Antibody substitutions against an HTH luxR-type domain

An arginine on a helix of the target, an HTH luxR-type domain-containing protein from Actinomycetota, marks this binding site, with acidic and hydrophobic residues around it. The binder is an antibody Fv. Every structure and outcome described here is computed, and none is measured.

Target sequence: MSRADEDPELTREDIVLLQAMSTDDTLEAIARRLDTSVRTLRRRSRSLHDRIGVSGRVEAAVWAACRGLVSR

Starting design: VH: QVQLQQPGAELVKPGASVKMSCKASGYTFTSSDITWVKQRPGQGLEWIGDILVSYKYANYNEKFKSKATLTVDTSSSTAYMQLRSLTSEDSAVYYCARDSNGYIGNGPYSDYWGQGTSVTVSS VL: DIVLTQSPVSLAVSLGQRATISCRASESVELLNKNFLYWYQQKPGQAPKLLIYRASNLQSGIPARFSGSGSRTDFTLTIHPVEADDVATYYCQQAKINSSTFGGGTKLEIK

Structure prediction before any mutation:
């Protein structure tokens, strides 16, 4: 029971952000695709990384791939 | 309280396009997603796609990528679906639905539905 | 795409009895330790109505005689006891990630 709840709760927006940030695209290209600013994108990414316990974009992509949220 | 208002019927000619609305009220429009579903007479439900209102980001069923375009106008709390190059196969009822505010992954569940727009494609 | 296969295609059940509807997925609908499987009721001329979310959670306002169970690929909607108001078509849906599919539907009638 406790182990089944170890992963953080993720919103639909969090998953979209993880998927977009798990590509080779620049932050500017991602922000344009998601109709937001680079500043907002960085802020949301930092918050997300803190919640899932990773320190950067590469580690976040690995975290997501191991959970089936993005392609390997 | 939560309502999704759709036009009741659209009569269109083959080859034309139609853009139908889904006007939301009774909740914060940008806090939820909108799902679109097709149902031909006497047939089952088909998922067309959904749109994350906050990101204006659409996901499509591959079958509908060349047929449908999903958009939103946040100033009017309205979602739109445009269908292009209409044929008789596009004659159906089209529903919009609000996806719930669930926080567990990307698993929306459609808790409020519009009454549907009946599209008839005839020469 | 995850294909959902419902069985039976139709069934007739006497008032007061149990109706059991199966939904089987071509691959697991489990993500982040949750099953993204949903049940809807649709009566003629009406929009679908949500009954069960994430396999087993009863939607607010839905009678407790509706229940959902199952995990990963095998899911069941149970109606007990069946009432006249339950005459409808029932659909399962998966919405695991980025896309969604519906089952083909199961028509319930009173015997």
């Amino acid at each position: 029971m406790s182990r089944a709840d170890e992963d953080p709760e993720l919103t639909r927006e969090d998953i979209v952000l993880l998927q977009a940030m798990s590509t080779d695209d620049t932050l500017e290209a991602i922000a344009r695709r998601l109709d937001t600013s680079v500043r907002t994108l960085r802020r949301r990414s930092r918050s997300l990384h803190d919640r899932i316990g990773v320190s950067g974009r590469v580690e976040a992509a690995v975290w997501a791939a191991c959970r089936g949220l993005v392609s390997r | 309280q939560v309502q999704l208002q759709q036009p009741g019927a659209e009569l269109v000619k083959p080859g034309a396009s139609v853009k139908m609305s889904c006007k939301a009220s009774g909740y914060t429009f940008t806090s939820s997603d909108i799902t679109w579903v097709k149902q031909r007479p006497g047939q089952g439900l088909e998922w067309i796609g959904d749109i994350l209102v906050s990101y204006k980001y659409a996901n499509y069923n591959e079958k509908f990528k060349s047929k449908a375009t999903l958009t939103v106008d946040t100033s009017s709390s309205t979602a739109y679906m445009q269908l292009r190059s209409l044929t008789s196969e596009d004659s159906a009822v089209y529903y919009c639905a609000r996806d719930s505010n669930g926080y567990i992954g990307n698993g929306p569940y459609s808790d409020y539905w519009g009454q549907g727009t009946s599209v008839t494609v005839s020469s | 795409d995850i294909v959902l296969t419902q069985s039976p295609v139709s069934l007739a059940v006497s008032l007061g009895q149990r109706a059991t509807i199966s939904c089987r997925a071509s691959e697991s609908v489990e993500l982040l330790n949750k099953n993204f499987l949903y049940w809807y009721q649709q009566k003629p001329g009406q929009a679908p109505k949500l009954l069960i979310y994430r396999a087993s959670n009863l939607q607010s306002g839905i009678p407790a005689r509706f229940s959902g169970s199952g995990s990963r690929t095998d899911f069941t909607l149970t109606i007990h006891p069946v009432e006249a108001d339950d005459v409808a078509t029932y659909y399962c849906q998966q919405a695991k990630i980025n896309s969604s599919t519906f089952g083909g539907g199961t028509k319930l009638e009173i015997k």

Numbering is sequential along each chain. At the start, that arginine, target R12, forms salt bridges with heavy-chain D33 and D50. CDR-H2 lies against target E13, V16 and L34, CDR-H3 meets target E9 and T11, and the light chain reaches target D7, I15, Q19, R67 and L69.

1. Q: Up, down or flat: predicted binding after heavy-chain Y55W, Y103F and N106S? A: Flat, so the starting design stays. In CDR-H2, W55 still lies against target E13, L34 and R44, trading V16 for L17 and losing the hydrogen bond to R44. In CDR-H3, F103 gains a backbone hydrogen bond with target L10, and S106 grazes target E9. Light-chain L32 picks up target L69, while heavy-chain K56 loses its salt bridge to target D35. Gains and losses may cancel.

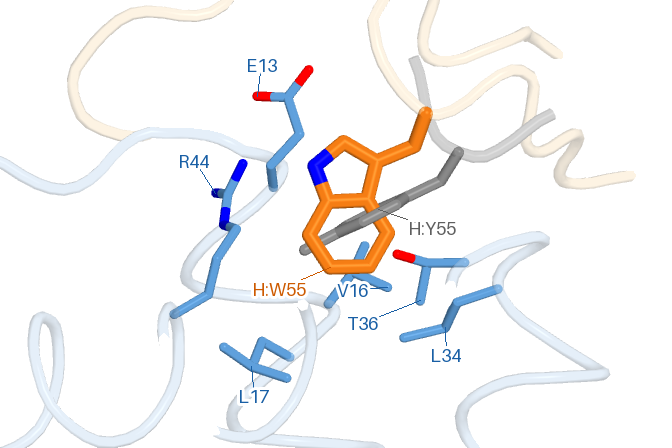
Heavy-chain Y55W near target E13, L17, L34 and R44, with the old side chain gray, the new one orange and target residues blue. In every panel, a dashed line is a polar contact in that particular model; a bond that most other predictions lack is treated as absent in the text.

2. Q: Do heavy-chain Y57H and P108D reduce predicted binding? A: No, they increase it, and both are carried forward. The smaller H57 in CDR-H2 keeps the tyrosine's contact with target V16 but lets go of L34. In CDR-H3, P108 only brushes target R12, and D108 has no lasting contact. These contacts do not explain the gain.

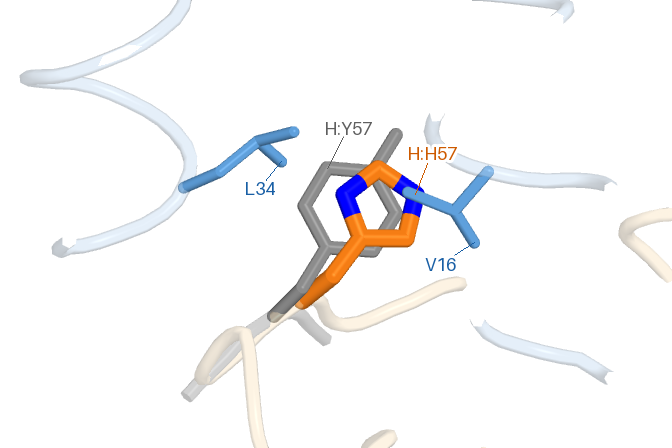
Heavy-chain Y57H beside target V16 and L34.

3. Q: Is the interaction likely to be reinforced by heavy-chain T30S with light-chain L32R and I97T? A: No, it is predicted to be badly undermined. In the best design so far, light-chain L32 rests on target R67, light-chain I97 on target L69, and heavy-chain T30 skims target E13. The variant cannot be placed reliably. An arginine facing target R67 may be repelled, and threonine offers target L69 less hydrophobic surface.

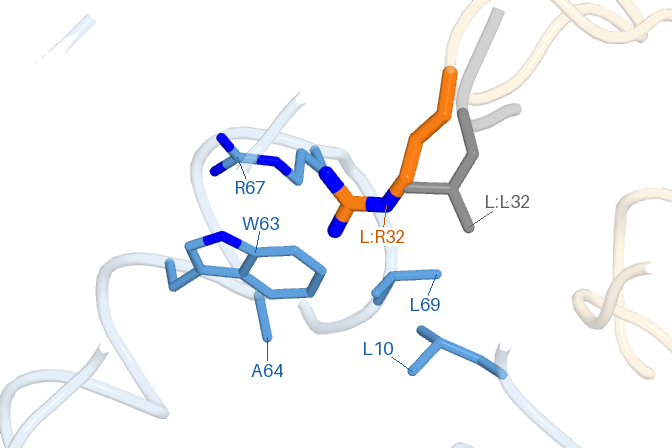
Light-chain L32R laid onto the earlier pose, near target W63, R67 and L69.

4. Q: What is the impact of heavy-chain D33Q and light-chain I97L on binding strength? A: Predicted strength increases, making this the best design so far. In CDR-H1, Q33 lies against target R12 in place of the salt bridge, and heavy-chain D50 loses its bridge too. In CDR-L3, L97 contacts target L69 as isoleucine does. The bridges thus seem dispensable, though the contacts do not reveal which substitution helps.

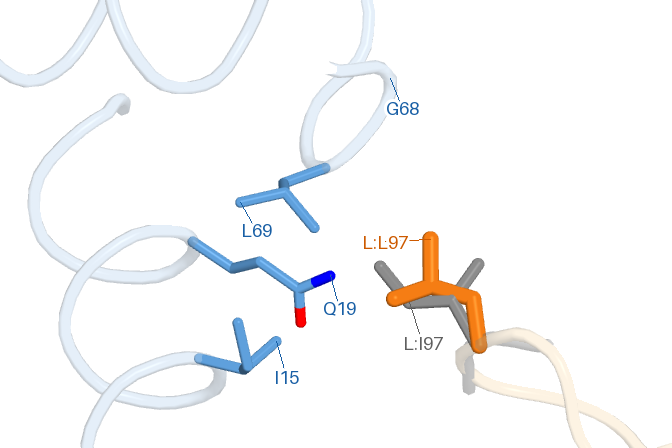
Light-chain I97L among target I15, Q19, G68 and L69.

5. Q: Do heavy-chain G102D and I104T with light-chain N33G strengthen or weaken the complex? A: They strengthen it in the prediction, and all are carried forward. In CDR-H3, T104 gives up isoleucine's packing against target R12 and I15, keeps the backbone hydrogen bond with target L10, and adds one from its hydroxyl to that backbone. D102 loses glycine's backbone bond with target R12 and only skims the surface. Heavy-chain N101 now lies against target E13 and bonds to its backbone, while heavy-chain S54 loses its packing there. Light-chain position 33 has no steady contact either way. A better match between CDR-H3 and the target backbone may underlie the gain.

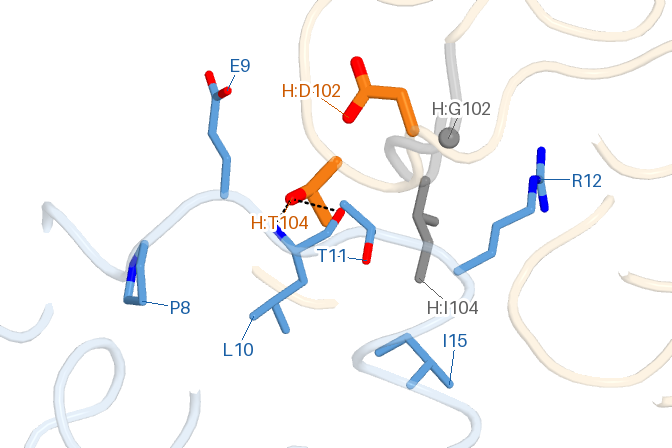
Heavy-chain I104T and G102D near target L10, T11, R12 and I15.

6. Q: With heavy-chain D99S and Y109A, is binding tightened or loosened? A: Greatly loosened, by the look of the model. In CDR-H3, Y109 lies against target R12 and D99 grazes it, whereas neither replacement holds a contact. Heavy-chain S100 loses its backbone bond to target R12, and heavy-chain N101 its bond to the target E13 backbone. A new hydrogen bond from heavy-chain Q33 to the arginine apparently cannot compensate. Aromatic rings suit arginine's flat, charged end, so the missing tyrosine is a plausible cause.

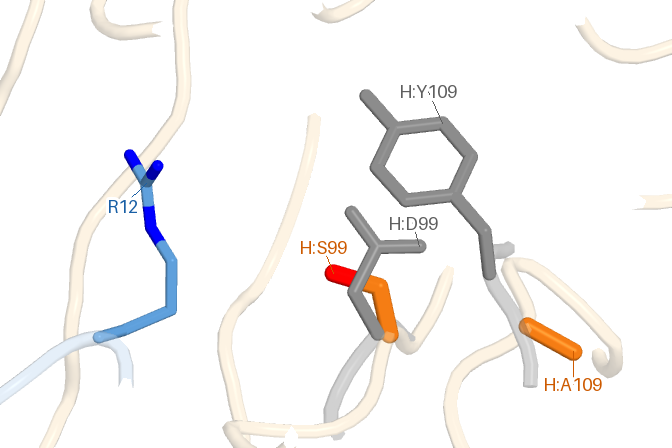
Heavy-chain Y109A and D99S beside target R12.

7. Q: Up, down or flat: predicted binding after heavy-chain Y55R and D99L? A: Far down. Y55 covers target E13, V16 and L34 and hydrogen-bonds to target R44, while D99 lightly meets target R12. No dependable structure emerges for the variant. Arginine at position 55 would remove the ring and might bring like charges together at target R44, but D99L could share the blame.

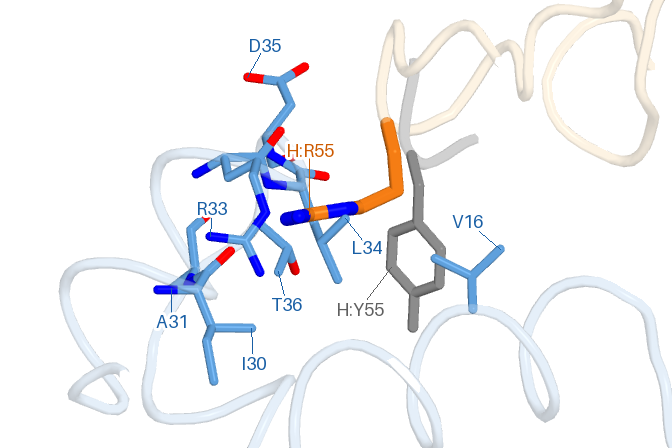
Heavy-chain Y55R laid onto the earlier pose, near target V16, R33, L34 and D35.

8. Q: Do heavy-chain Y55L and Y109R reduce predicted binding? A: Yes, they reduce it. L55 retains target E13 and V16 but no longer reaches L34 or R44. R109 puts a positive charge near target R12, where the tyrosine supplies packing. Heavy-chain D108 gains a backbone bond to that arginine, but heavy-chain L52, K56 and N101 each lose an interaction. Shorter reach and charge repulsion probably both contribute.

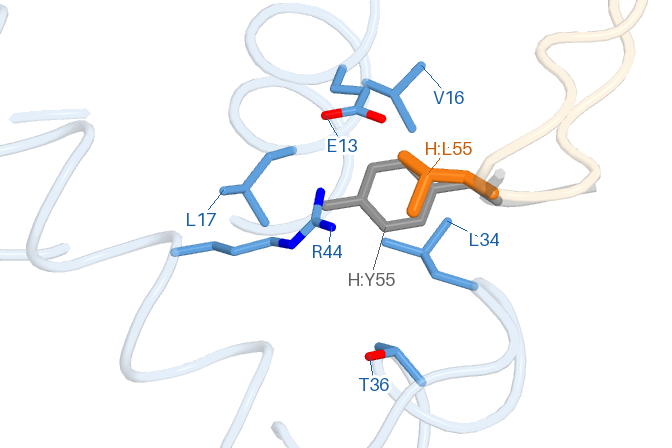
Heavy-chain Y55L near target E13, V16, L34 and R44.

9. Q: Is the interaction likely to be reinforced by heavy-chain Y55N and H57N? A: No, it is expected to be severely undermined. Both original CDR-H2 rings rest on target V16, and Y55 also reaches target E13, L34 and R44. The new contacts are uncertain, but small polar amides would presumably cover the hydrophobic valine and leucine poorly.

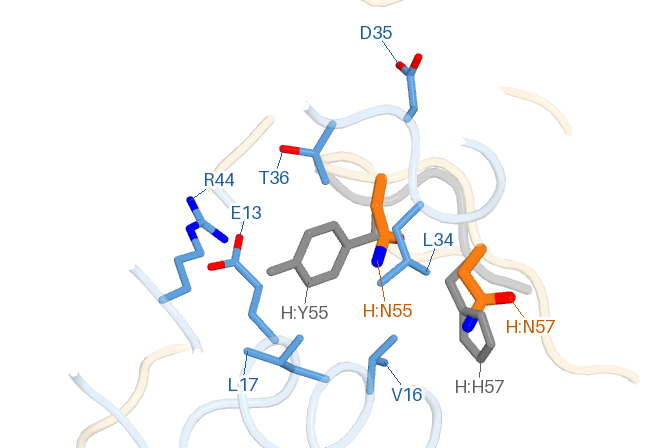
Heavy-chain Y55N and H57N laid onto the earlier pose, near target V16, L34 and R44.

10. Q: How do heavy-chain N101R and light-chain L31W affect binding strength? A: Computed strength decreases sharply. N101 in CDR-H3 hydrogen-bonds to the backbone of target R12 and E13, and L31 in CDR-L1 sits against target G68 and L69. The variant's placement is unreliable. A long arginine may fail to reproduce the short amide's bonds, and tryptophan may crowd the target loop.

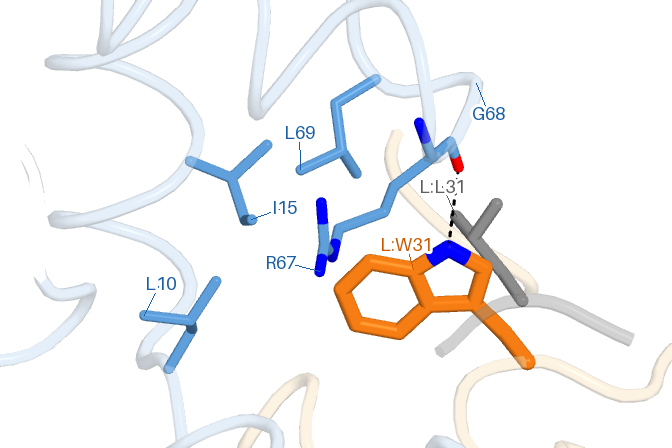
Light-chain L31W near target R67, G68 and L69.

11. Q: Do heavy-chain D99S and Y109A with light-chain S99T strengthen or weaken the complex? A: They are predicted to weaken it greatly. The heavy-chain pair again removes side chains that meet target R12, and this time no trustworthy arrangement results. Light-chain S99 in CDR-L3 has no stable target contact to begin with, and threonine there does not rescue the loss seen in design 6.

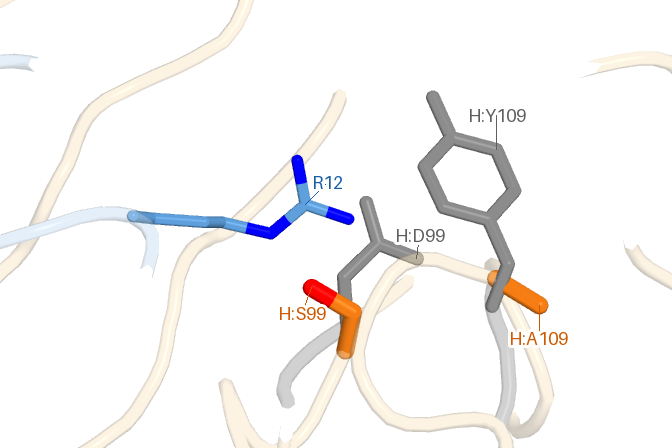
Heavy-chain Y109A and D99S laid onto the earlier pose, beside target R12.

12. Q: With heavy-chain S54A and Y55K, is binding tightened or loosened? A: Much loosened, according to the prediction. Alanine lacks the hydroxyl with which S54 bonds to target E13, and lysine lacks the ring that Y55 lays over target V16 and L34. Its charge may also be unwelcome near target R44. These remain inferences, since the model cannot settle how the variant sits.

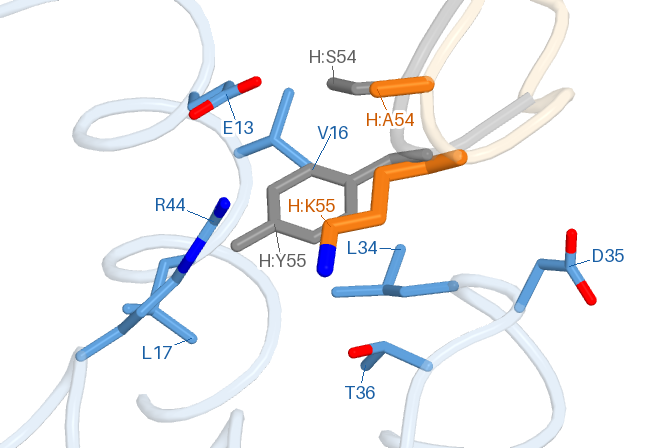
Heavy-chain Y55K and S54A laid onto the earlier pose, near target E13, V16, L34 and R44.

13. Q: Up, down or flat: predicted binding after heavy-chain Y103Q and G105H? A: Down. Y103 in CDR-H3 spans target T11, R12 and I15 and shares a backbone hydrogen bond with target L10, whereas Q103 keeps only T11. Position 105 grazes target E9 and L10 either way. Heavy-chain S100 and N101 lose hydrogen bonds, suggesting that the ring helps seat the loop. A new salt bridge from light-chain K34 to target E9 and a backbone bond from light-chain L97 to target R12 seem insufficient.

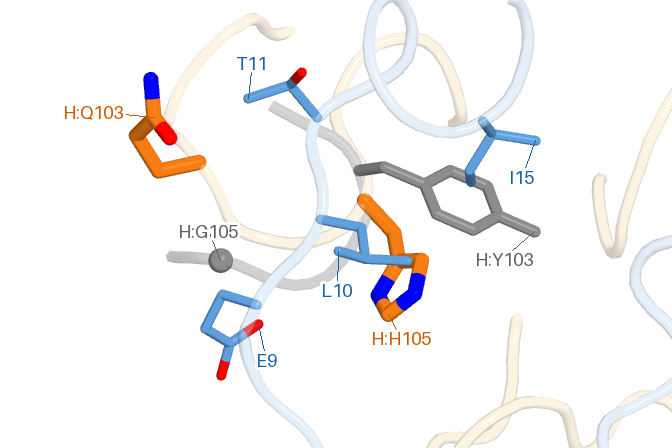
Heavy-chain Y103Q and G105H near target E9, L10, T11 and I15, with the old binder laid onto the new pose.

14. Q: Do heavy-chain Y55I and light-chain L97M reduce predicted binding? A: Yes, by a wide margin. Branched isoleucine probably cannot match the tyrosine's span from target V16 to L34 and R44, and flexible methionine may fit target L69 less well than leucine. With no reliable structure and both changed together, their effects cannot be separated.

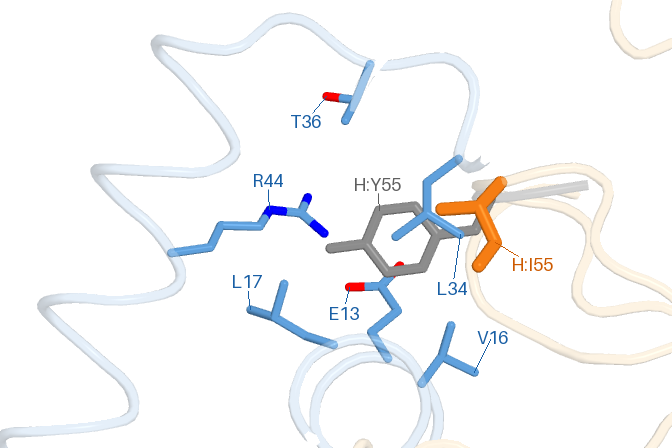
Heavy-chain Y55I laid onto the earlier pose, near target E13, V16, L34 and R44.

15. Q: Is the interaction likely to be reinforced by heavy-chain L52I and Y103M? A: No, the prediction has it heavily undermined. L52 in CDR-H2 nestles against target R12, E13 and V16, and Y103 against target T11, R12 and I15. The variant's position is unresolved. Both replacements are hydrophobic, so side-chain shape seems to matter at one or both sites.

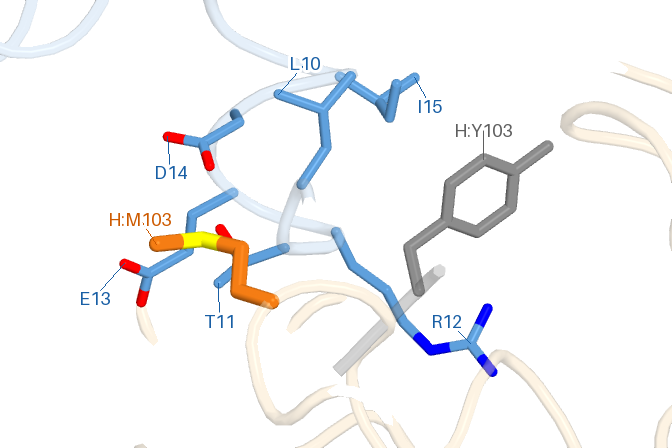
Heavy-chain Y103M laid onto the earlier pose, near target T11, R12 and I15.

16. Q: What do heavy-chain S54R, H57F and Y103Q do to binding strength? A: Modelled strength decreases steeply. The original residues meet target E13, V16 and the stretch around R12, respectively, and their replacements cannot be located with confidence. Y103Q also appears in the milder loss of design 13, so the bulkier CDR-H2 residues may add harm, even though arginine could in principle pair with target E13.

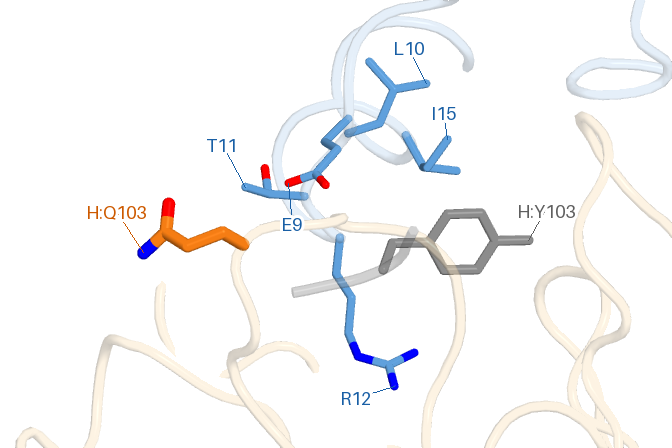
Heavy-chain Y103Q laid onto the earlier pose, near target L10, T11, R12 and I15.

The overall best is design 5, which carries heavy-chain D33Q, Y57H, G102D, I104T and P108D with light-chain N33G and I97L. It is predicted to bind far better than the start, and its interface is modelled with confidence.

Final design: VH: QVQLQQPGAELVKPGASVKMSCKASGYTFTSSQITWVKQRPGQGLEWIGDILVSYKHANYNEKFKSKATLTVDTSSSTAYMQLRSLTSEDSAVYYCARDSNDYTGNGDYSDYWGQGTSVTVSS VL: DIVLTQSPVSLAVSLGQRATISCRASESVELLGKNFLYWYQQKPGQAPKLLIYRASNLQSGIPARFSGSGSRTDFTLTIHPVEADDVATYYCQQAKLNSSTFGGGTKLEIK

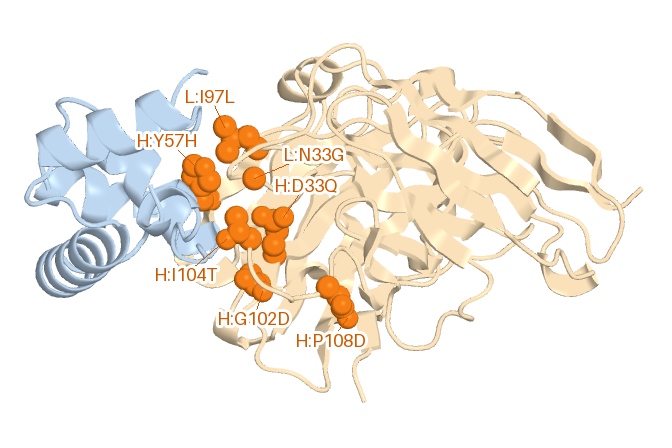
The whole final complex, with the target pale blue, the binder pale orange and side chains that differ from the start as orange spheres.

Because substitutions come in groups, the preference at any single position is an inference. Around target R12, the predictions favor neutral packing from heavy-chain Q33, L52, Y103 and Y109, with no need for the starting salt bridges. Along the backbone of target L10 to E13, they favor short hydrogen-bonding side chains, as at heavy-chain N101 and T104.

Over target V16 and L34, they favor a large aromatic at heavy-chain 55, flanked by heavy-chain S54 bonding to target E13, K56 pairing with target D35 and H57 resting on target V16. Tryptophan at heavy-chain 55 and phenylalanine at 103 appear tolerated in the starting design. Against target R67 to L69, they favor leucines at light-chain 31, 32 and 97.

The predictions disfavor designs that remove the rings at heavy-chain 55, 103 or 109, add positive charge beside target R12, R44 or R67, or put much bulkier residues at heavy-chain 54, heavy-chain 101 or light-chain 31.